# Side-chain replacements in a minibinder against a plant β-glucosidase

The starting design was a 76-residue, three-helix minibinder set against 4-hydroxy-7-methoxy-3-oxo-3,4-dihydro-2H-1,4-benzoxazin-2-yl glucoside β-D-glucosidase from flowering plants. Binding was never measured; all structures and outcomes here were computed.

Target sequence: MVGLKPYVTLHHWDTPLGLEDKYGGFLSEKIVKDYVDFTDVCFNEFGDRVKNWTTFNEPWTYSTYGYATGVFAPGRCSPHVSKSCGAGDSAREPYIVTHNILLAHAAAVQLYRRKYQKAQGGEIGITLVCHWYLPYSNSTADKDAAKRRVEFMLGWFMDPIVHGDYPASMKSWLGARLPSFTPEQKAMLKGSHDFFGLNYYTTYYAIATPPANALLGSYDADNRSNVTGFRNGKPLGPQAYTEFLFVYPPGILELMLYAKRKYNNPAIFVMENGIDEGNNSTLPIKEALKDPARINYHYKHLLFLNLAIKHKVNIRGYFSWTFMDCFEWGDGYKDRFGLIYIDRNTLKRYPKDSSKWMGRFLKK

Starting design: GAEAQYRRFERVFRRFLRRYRENGKLSEREYERLHRFADRLDRYVRRNWRRFTPEQRFQFRRLFKYAMFFFWYVGR

Structure prediction before any mutation:
């Protein structure tokens, strides 16, 4: 798991504000063409130097926090979710946004493969996030809740990209609130990856809950489950100082085995795996790496990744933290040659790799 | 500067953690305050990202990620 390559992320949870104001950003299918045009410029201008592209970083995070909880830009949610949102629909907009993200991803991959990939010799993928979920009890309801949590968090993105359509469970569960792909769109989506990034941090117990009132729906309510790190007063694993992250290294093995089983053993990079280790958050990253609990966290996760490799999971790399440079702020696509998201291994070669890579990149 | 702002954001986030530790949940008022805190952090990070050093980007991304996971965890 040595050999570090820069990964450039084309979208890191930031849609240009001008496109949000003009037509609603990823709520509109118009974003697909604008996103693809942006990627076309990036592939043309940087593809001789950038060989590993990621279309989106954690689109689950963008769709849910931007349009379900409304806590981050564009800050949209239903009034019953938060009075702080000025507009939004938490029961519909996350699914619309994700639909357009998936179409934009597939269209960008198609462009890359048809126009650039053979000549430039690179690869293109997407970075997803998933917690692992254990049933709180042996009940069928809690087993189904744990499965549903993985499907809603991971399957929502990974099923379309690997299989060409949303999980059957989500289609059945959500009905008309989940948009449909045309046959042409399904064909474009299916196999639209050379690799996946998978970010894993923690595991929770899932507890089934009754269906929510339809008038008070939301993406979060659609899970019909609660999560907790405790069962019978006992934590699932050691808690980070933040108390809501539970150290559970076996969960990374379970996630990797799930991905192998469900998605035809795709090439996987673990792009992010880490925890916050106490009260030294102001320390430079080099000083933070001296924290024994953080070192033990990564060590134990690597042991379970080695076990996944022994079970033939196609794991190509591990990055304990991925530090990505964000694309421009506030100007939209006007400044097409500005900063591009850049994945780096921040824990193993942080200053040297970033300085060397950035220097070569910026000279152009 | 960015270090002083990081410390201010971190102190506010730690207050939410203490309230959750004490009560096992956040009140509706505290949840709305957490919502506004997350919005301020996001706006600050987006506005200043290009000026951050690599270490500052790591610190703010870490704080941002943990605030988001905490928000998700307590809002369930």
């Amino acid at each position: 798991m040595v050999g570090l390559k820069p990964y450039v992320t084309l979208h890191h949870w930031d849609t240009p504000l001008g496109l949000e104001d003009k037509y609603g950003g990823f709520l509109s299918e118009k974003i697909v063409k604008d996103y693809v045009d942006f990627t076309d410029v990036c592939f043309n201008e940087f593809g001789d130097r950038v060989k590993n592209w990621t279309t989106f970083n954690e689109p689950w995070t963008y769709s849910t926090y931007g349009y379900a909880t409304g806590v981050f830009a564009p800050g949209r949610c239903s009034p019953h979710v938060s009075k702080s949102c000025g507009a939004g629909d938490s029961a519909r907009e996350p699914y619309i946004v994700t639909h357009n993200i998936l179409l934009a991803h597939a269209a960008a991959v198609q462009l890359y493969r048809r126009k650039y990939q053979k000549a430039q010799g690179g690869e293109i993928g997407i970075t997803l996030v998933c917690h692992w979920y254990l049933p709180y009890s042996n009940s069928t309801a809690d087993k189904d809740a744990a499965k549903r949590r993985v499907e809603f968090m991971l399957g929502w993105f990974m099923d379309p990209i690997v299989h060409g359509d949303y999980p059957a469970s989500m289609k059945s569960w959500l009905g008309a609130r989940l948009p449909s792909f045309t046959p042409e769109q399904k064909a474009m989506l299916k196999g639209s990856h050379d690799f996946f990034g998978l970010n894993y941090y923690t595991t929770y117990y899932a507890i089934a809950t009754p269906p929510a009132n339809a008038l008070l729906g939301s993406y979060d309510a659609d899970n019909r489950s609660n999560v907790t790190g405790f069962r019978n007063g006992k934590p699932l694993g050691p808690q980070a100082y933040t108390e809501f992250l539970f150290v559970y290294p076996p969960g990374i093995l379970e996630l990797m085995l799930y991905a192998k089983r469900k998605y035809n053993n795709p090439a996987i990079f673990v792009m992010e795996n880490g925890i916050d280790e106490g009260n030294n958050s102001t320390l430079p990253i080099k000083e933070a790496l001296k924290d024994p609990a953080r070192i033990n966290y990564h060590y134990k996760h690597l042991l379970f990744l080695n076990l996944a490799i022994k079970h033939k999971v196609n794991i190509r790399g591990y990055f304990s933290w991925t530090f990505m440079d964000c694309f421009e702020w506030g100007d939209g696509y006007k400044d097409r040659f500005g900063l591009i998201y850049i994945d780096r291994n921040t824990l193993k070669r942080y200053p040297k790799d970033s300085s060397k890579w950035m220097g070569r990149f910026l000279k152009k | 500067g960015a270090e002083a702002q990081y410390r201010r954001f971190e102190r506010v986030f730690r207050r939410f953690l203490r309230r959750y530790r004490e009560n096992g949940k956040l009140s509706e008022r505290e949840y709305e305050r957490l919502h506004r805190f997350a919005d301020r952090l996001d706006r600050y990070v987006r506005r200043n990202w290009r000026r951050f050093t690599p270490e500052q980007r790591f610190q703010f991304r870490r704080l941002f990620k943990y605030a988001m996971f905490f928000f998700w965890y307590v809002g369930r």

The binder's helix 3 reached among the target's aromatic residues and toward Glu58 and Glu272. Helix 2 lay along the target loop containing Val71 and Phe72, and helix 1 met the loop containing Glu243 and Phe244. Each design below made one replacement in the current lead, initially the starting design.

## 1. Ala38 to Phe

Binder Ala38, in helix 2, rested against target Phe72. Replacing it with Phe made for an essentially unchanged binder in the prediction, and Ala stayed. The ring reached target Val71 as well, but binder Trp72 lost some packing, possibly offsetting this.

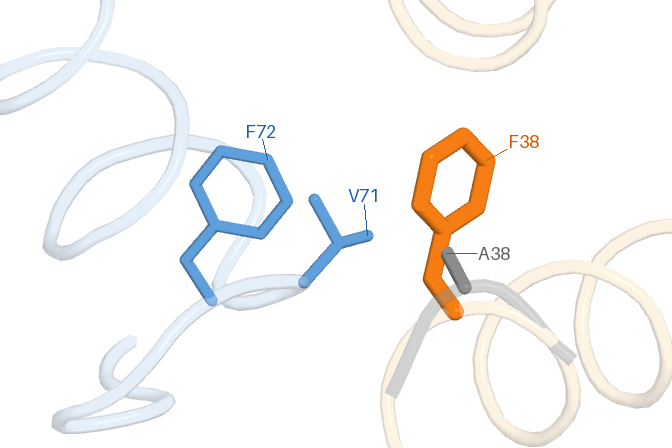
Ala38 to Phe beside target Val71 and Phe72, with the old side chain gray, the new one orange and target residues blue. Dashes in these pictures mark polar contacts in a single prediction; the discussion ignores those that don't recur across predictions.

## 2. Phe64 to Leu

In helix 3, binder Phe64 touched target Trp13 and Phe72. Relative to the current lead, Leu strengthened the predicted association and was carried forward. It retained only Phe72, while binder Tyr66 gained target Phe244 and binder Met68 gained target Val71. The smaller hydrophobic side chain may have let the helix settle better.

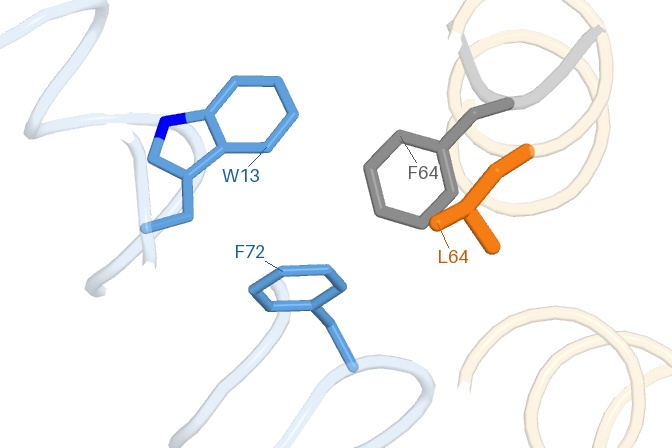
Phe64 to Leu, with target Trp13 and Phe72.

## 3. Tyr66 to His

Binder Tyr66, in helix 3, lay against target Thr242, Phe244, Leu245, Asp276 and Trp321, hydrogen bonding to the Asp276 backbone. As modelled, His was a loss for binding and was dropped. It still met Thr242 and hydrogen bonded to Asp276, but left Phe244, Leu245 and Trp321. The smaller, more polar ring probably covered this hydrophobic patch poorly.

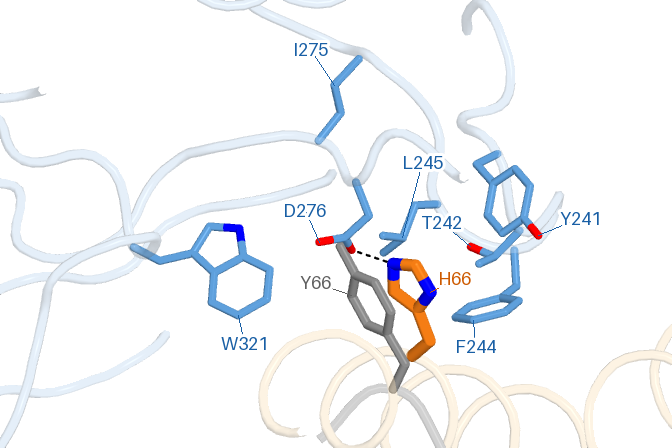
Tyr66 to His, with target Thr242, Phe244, Leu245, Asp276 and Trp321.

## 4. Phe69 to Met

Binder Phe69, in helix 3, contacted target His131, Tyr204 and Phe244. The prediction gave reason to expect stronger binding with Met, which joined the current lead. Met touched only Phe244, while binder Phe13 and Tyr20 gained target Phe244 and Glu243, respectively. A flexible chain may have helped helix 1 fit against this loop.

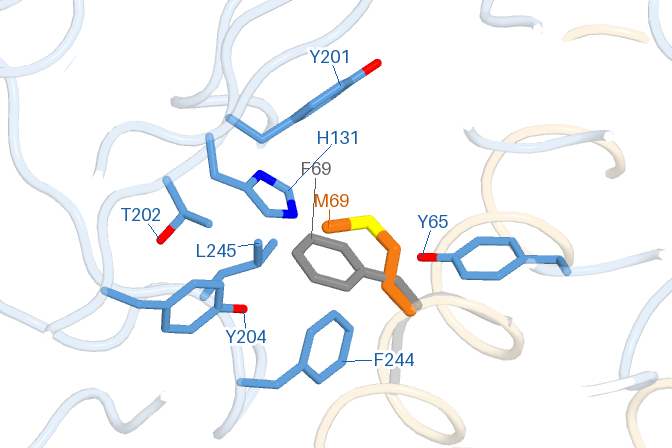
Phe69 to Met, with target His131, Tyr201, Tyr204 and Phe244.

## 5. Leu17 to Gln

In helix 1, binder Leu17 leaned on target Thr242 and Phe244. Introduced into this binder, Gln was a predicted setback for binding, so Leu remained. Gln exchanged that packing for a hydrogen bond to target Glu243, which apparently did not repay the lost nonpolar contact.

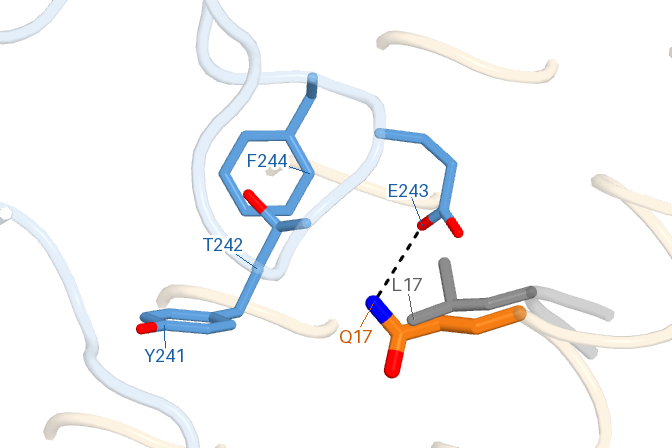
Leu17 to Gln, with target Tyr241, Thr242, Glu243 and Phe244.

## 6. Phe71 to Tyr

Binder Phe71, in helix 3, sat against target Thr69 and Val71. The replacement with Tyr was worth a look because it hardly moved computed binding; it was not kept. Tyr had the same partners, suggesting that the ring made the contact and the hydroxyl was simply tolerated.

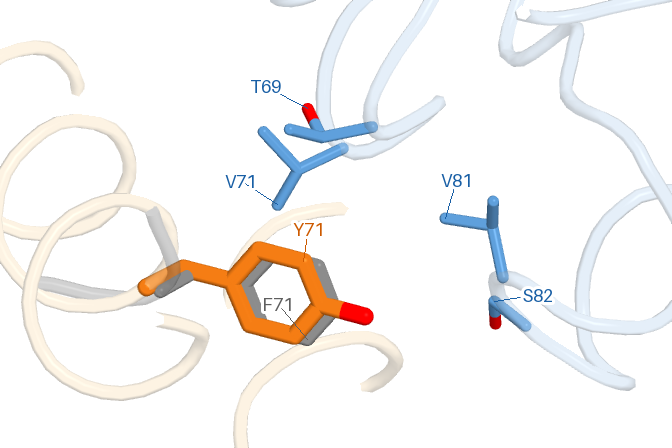
Binder Phe71 to Tyr, with target Thr69, Val71, Val81 and Ser82.

## 7. Arg76 to Met

The binder's terminal Arg76 touched target Val227 and hydrogen bonded to its backbone. Against the target, Met made for a binder predicted to be about as good, and Arg stayed. Met lay against target Asp220 and Val227 without that hydrogen bond, which perhaps contributed little at the chain's end.

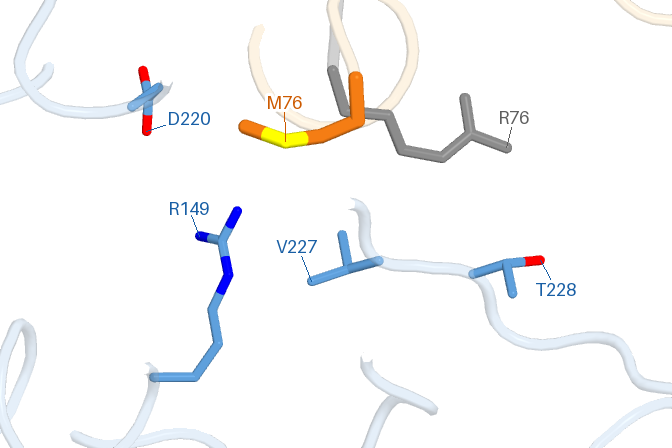
Arg76 to Met, with target Arg149, Asp220, Val227 and Thr228.

## 8. Arg50 to Leu

Binder Arg50, in helix 2, formed a salt bridge with target Glu328. Leu did not appreciably alter the modelled association, and the current lead stood. Leu found no lasting target contact, so the salt bridge was probably dispensable.

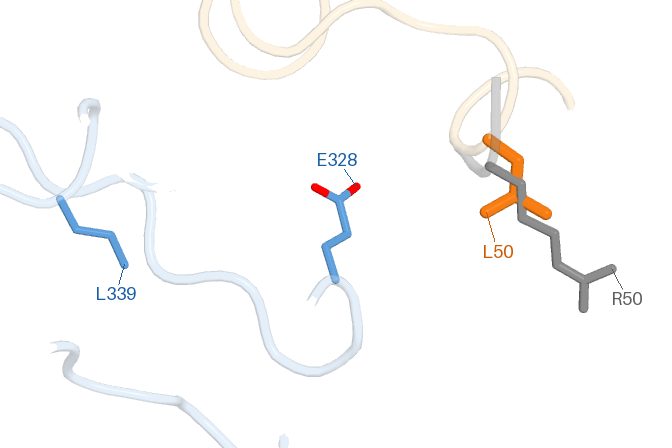
Arg50 to Leu, with target Glu328 and Leu339.

## 9. Arg76 to Thr

Binder Arg76, still hydrogen bonded to the backbone of target Val227, was next replaced with Thr. By the prediction, this was a non-event for binding and was not retained. Thr only grazed target Asn226 and Val227, again suggesting that the terminal side chain mattered little.

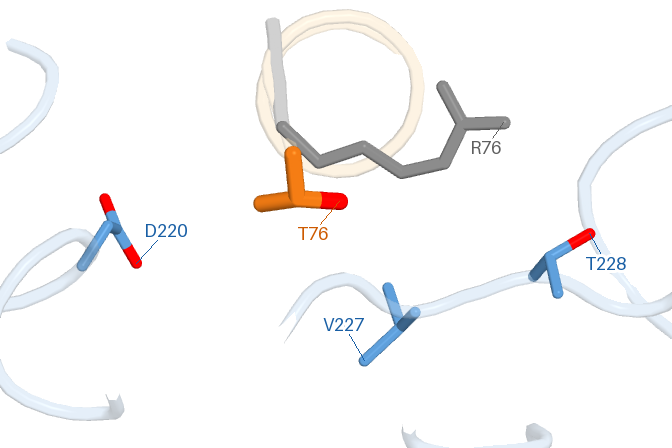
Arg76 to Thr, with target Asp220, Val227 and Thr228.

## 10. Arg61 to Leu

In helix 3, binder Arg61 lay against target His12 and hydrogen bonded to its side chain and backbone. With Leu, binding was expected to be neither stronger nor weaker, and Arg remained. Leu had no consistent target partner. The lost hydrogen bonds may have barely repaid the cost of taking Arg out of water.

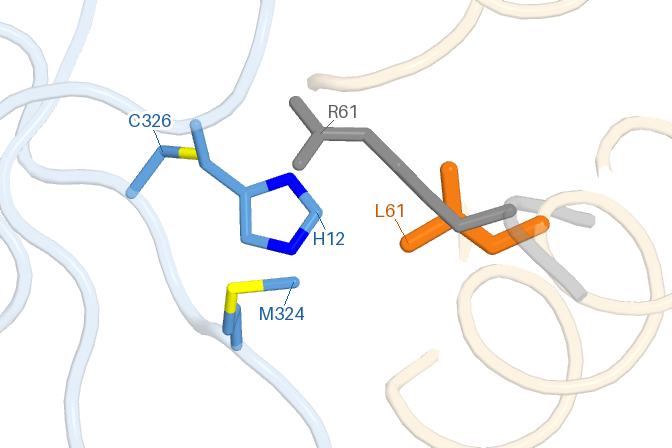
Arg61 to Leu, with target His12, Met324 and Cys326.

## 11. Met69 to Ile

Binder Met69, in helix 3, rested on target Phe244. Placed here, Ile was a setback for predicted binding and was discarded. It also touched Phe244, so its direct contacts did not explain the difference. Unbranched, flexible Met may have fitted better than either β-branched Ile or the original rigid Phe.

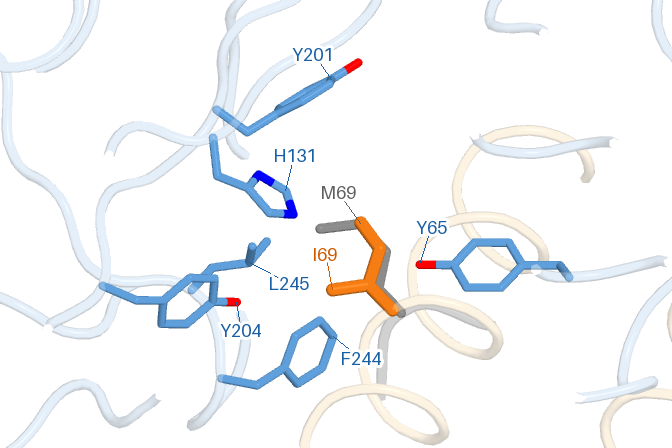
Met69 to Ile, with target His131, Tyr204, Phe244 and Leu245.

## 12. Phe13 to Pro

Binder Phe13, in helix 1, also touched target Phe244. The replacement with Pro deserved attention because it greatly impaired predicted binding; it was rejected. Pro held no stable target contact, and the binder shifted on the target. Lacking a backbone amide hydrogen, proline probably disturbed the helix in addition to removing the aromatic ring.

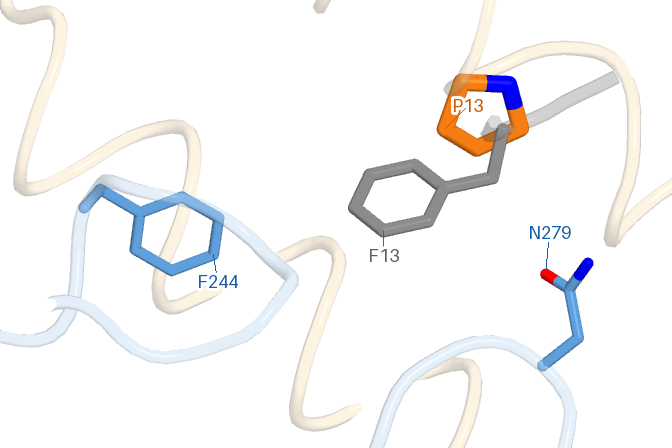
Phe13 to Pro, with target Phe244 and Asn279.

## 13. Arg21 to Ala

Binder Arg21, in helix 1, formed a salt bridge with target Glu243. Ala made for a worse binder in the model, so Arg stayed. Ala still touched Glu243 but could not pair with its charge, the likely cause of the decline.

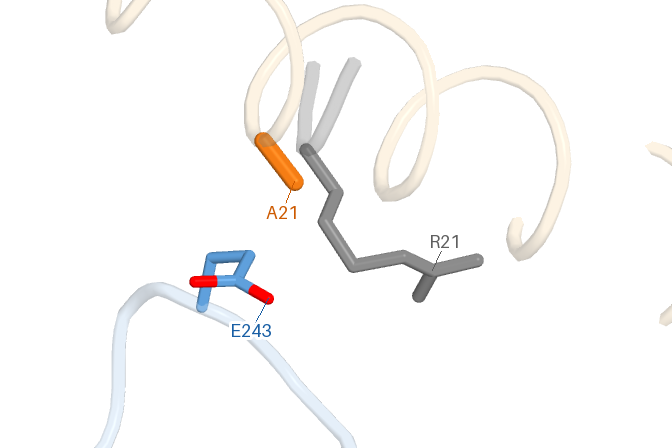
Arg21 to Ala, with target Glu243.

## 14. Phe70 to Tyr

In helix 3, binder Phe70 pressed against target Phe244. Relative to the current lead, Tyr sharply weakened the predicted association and was dropped. It kept that contact, but binder Phe13 and Leu17 both lost Phe244, and binder Tyr20 lost target Glu243. The added hydroxyl may have crowded a hydrophobic cluster ill suited to a polar group.

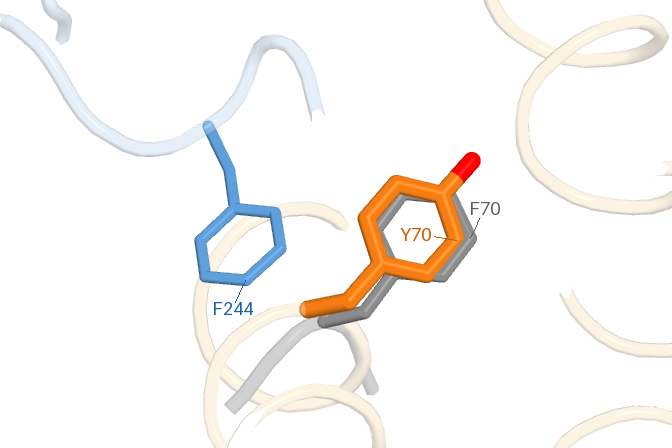
Phe70 to Tyr, with target Phe244.

## 15. Asp39 to Arg

Binder Asp39, in helix 2, only brushed target Val71. On the computed evidence, Arg was a gain for binding and entered the current lead. It lay against target Val71 and Gly75, while binder His35 gained a hydrogen bond to the backbone of target Thr69. No salt bridge appeared at Arg39, so its reach may have mattered more than its charge.

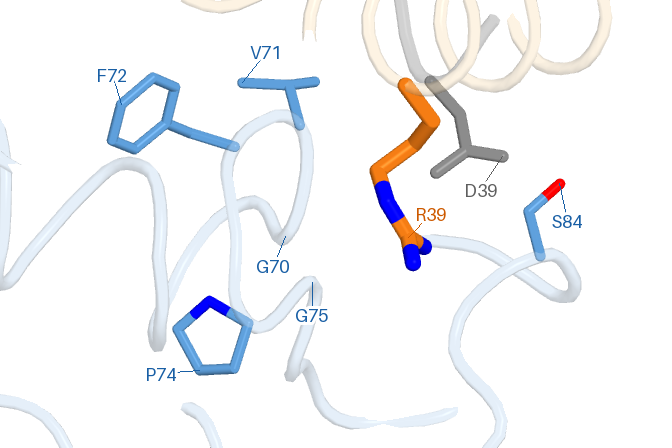
Asp39 to Arg, with target Val71, Phe72, Pro74 and Gly75.

## 16. Ala38 to Ile

Binder Ala38, in helix 2, now touched target Val71. There was reason to expect about the same binding with Ile, which was not adopted. Ile likewise met Val71. As with Phe, the position seemed to accept extra bulk without rewarding it.

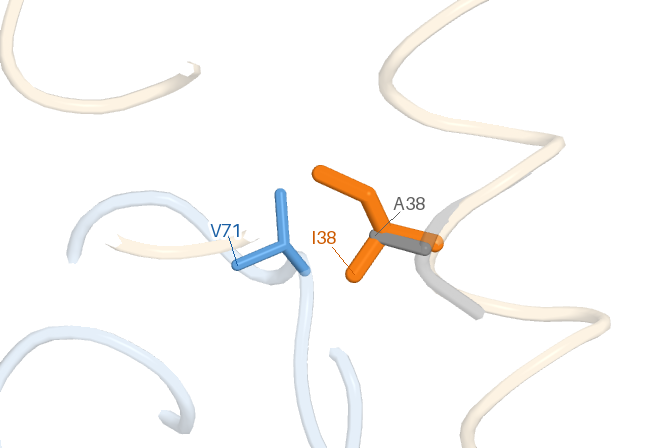
Ala38 to Ile, with target Val71.

## The final design

The best design was design 15, combining Phe64 to Leu, Phe69 to Met and Asp39 to Arg. It was predicted to bind far better than the start, and its interface was modelled with confidence.

Final sequence: GAEAQYRRFERVFRRFLRRYRENGKLSEREYERLHRFARRLDRYVRRNWRRFTPEQRFQFRRLLKYAMMFFWYVGR

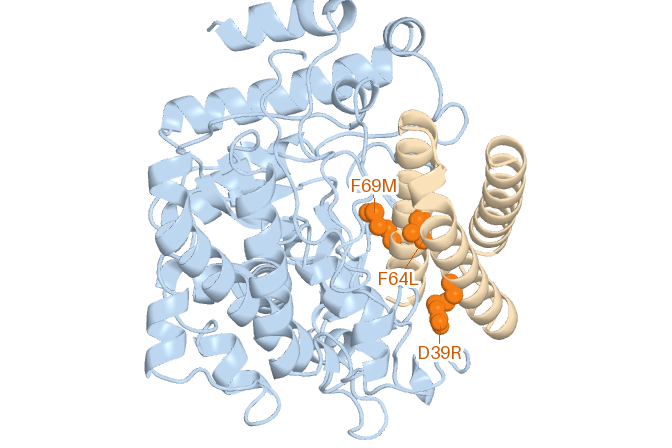
The final complex, with the target pale blue, the binder pale orange and side chains differing from the start as orange spheres.

## What this target wants from a binder

The predictions favored hydrophobic cover around target Phe244: Leu at binder position 17, Tyr at 66, flexible Met at 69 and Phe at 70, with binder Arg21 pairing with target Glu243 alongside. At the target's Val71 and Phe72 loop, they preferred Leu over Phe at binder position 64 and long Arg over Asp at 39.

Binder positions 38, 50, 61, 71 and 76 tolerated the replacements tried. Binder Lys65 paired with target Glu58 and Glu272, and binder Trp72 sat among target aromatics, but neither was varied, so their importance remained untested.

The predictions argued most strongly against Pro at binder position 13 and a ring hydroxyl at 70. They also disfavored Gln at 17, His at 66, Ile at 69 and shortening the charged Arg21 to Ala.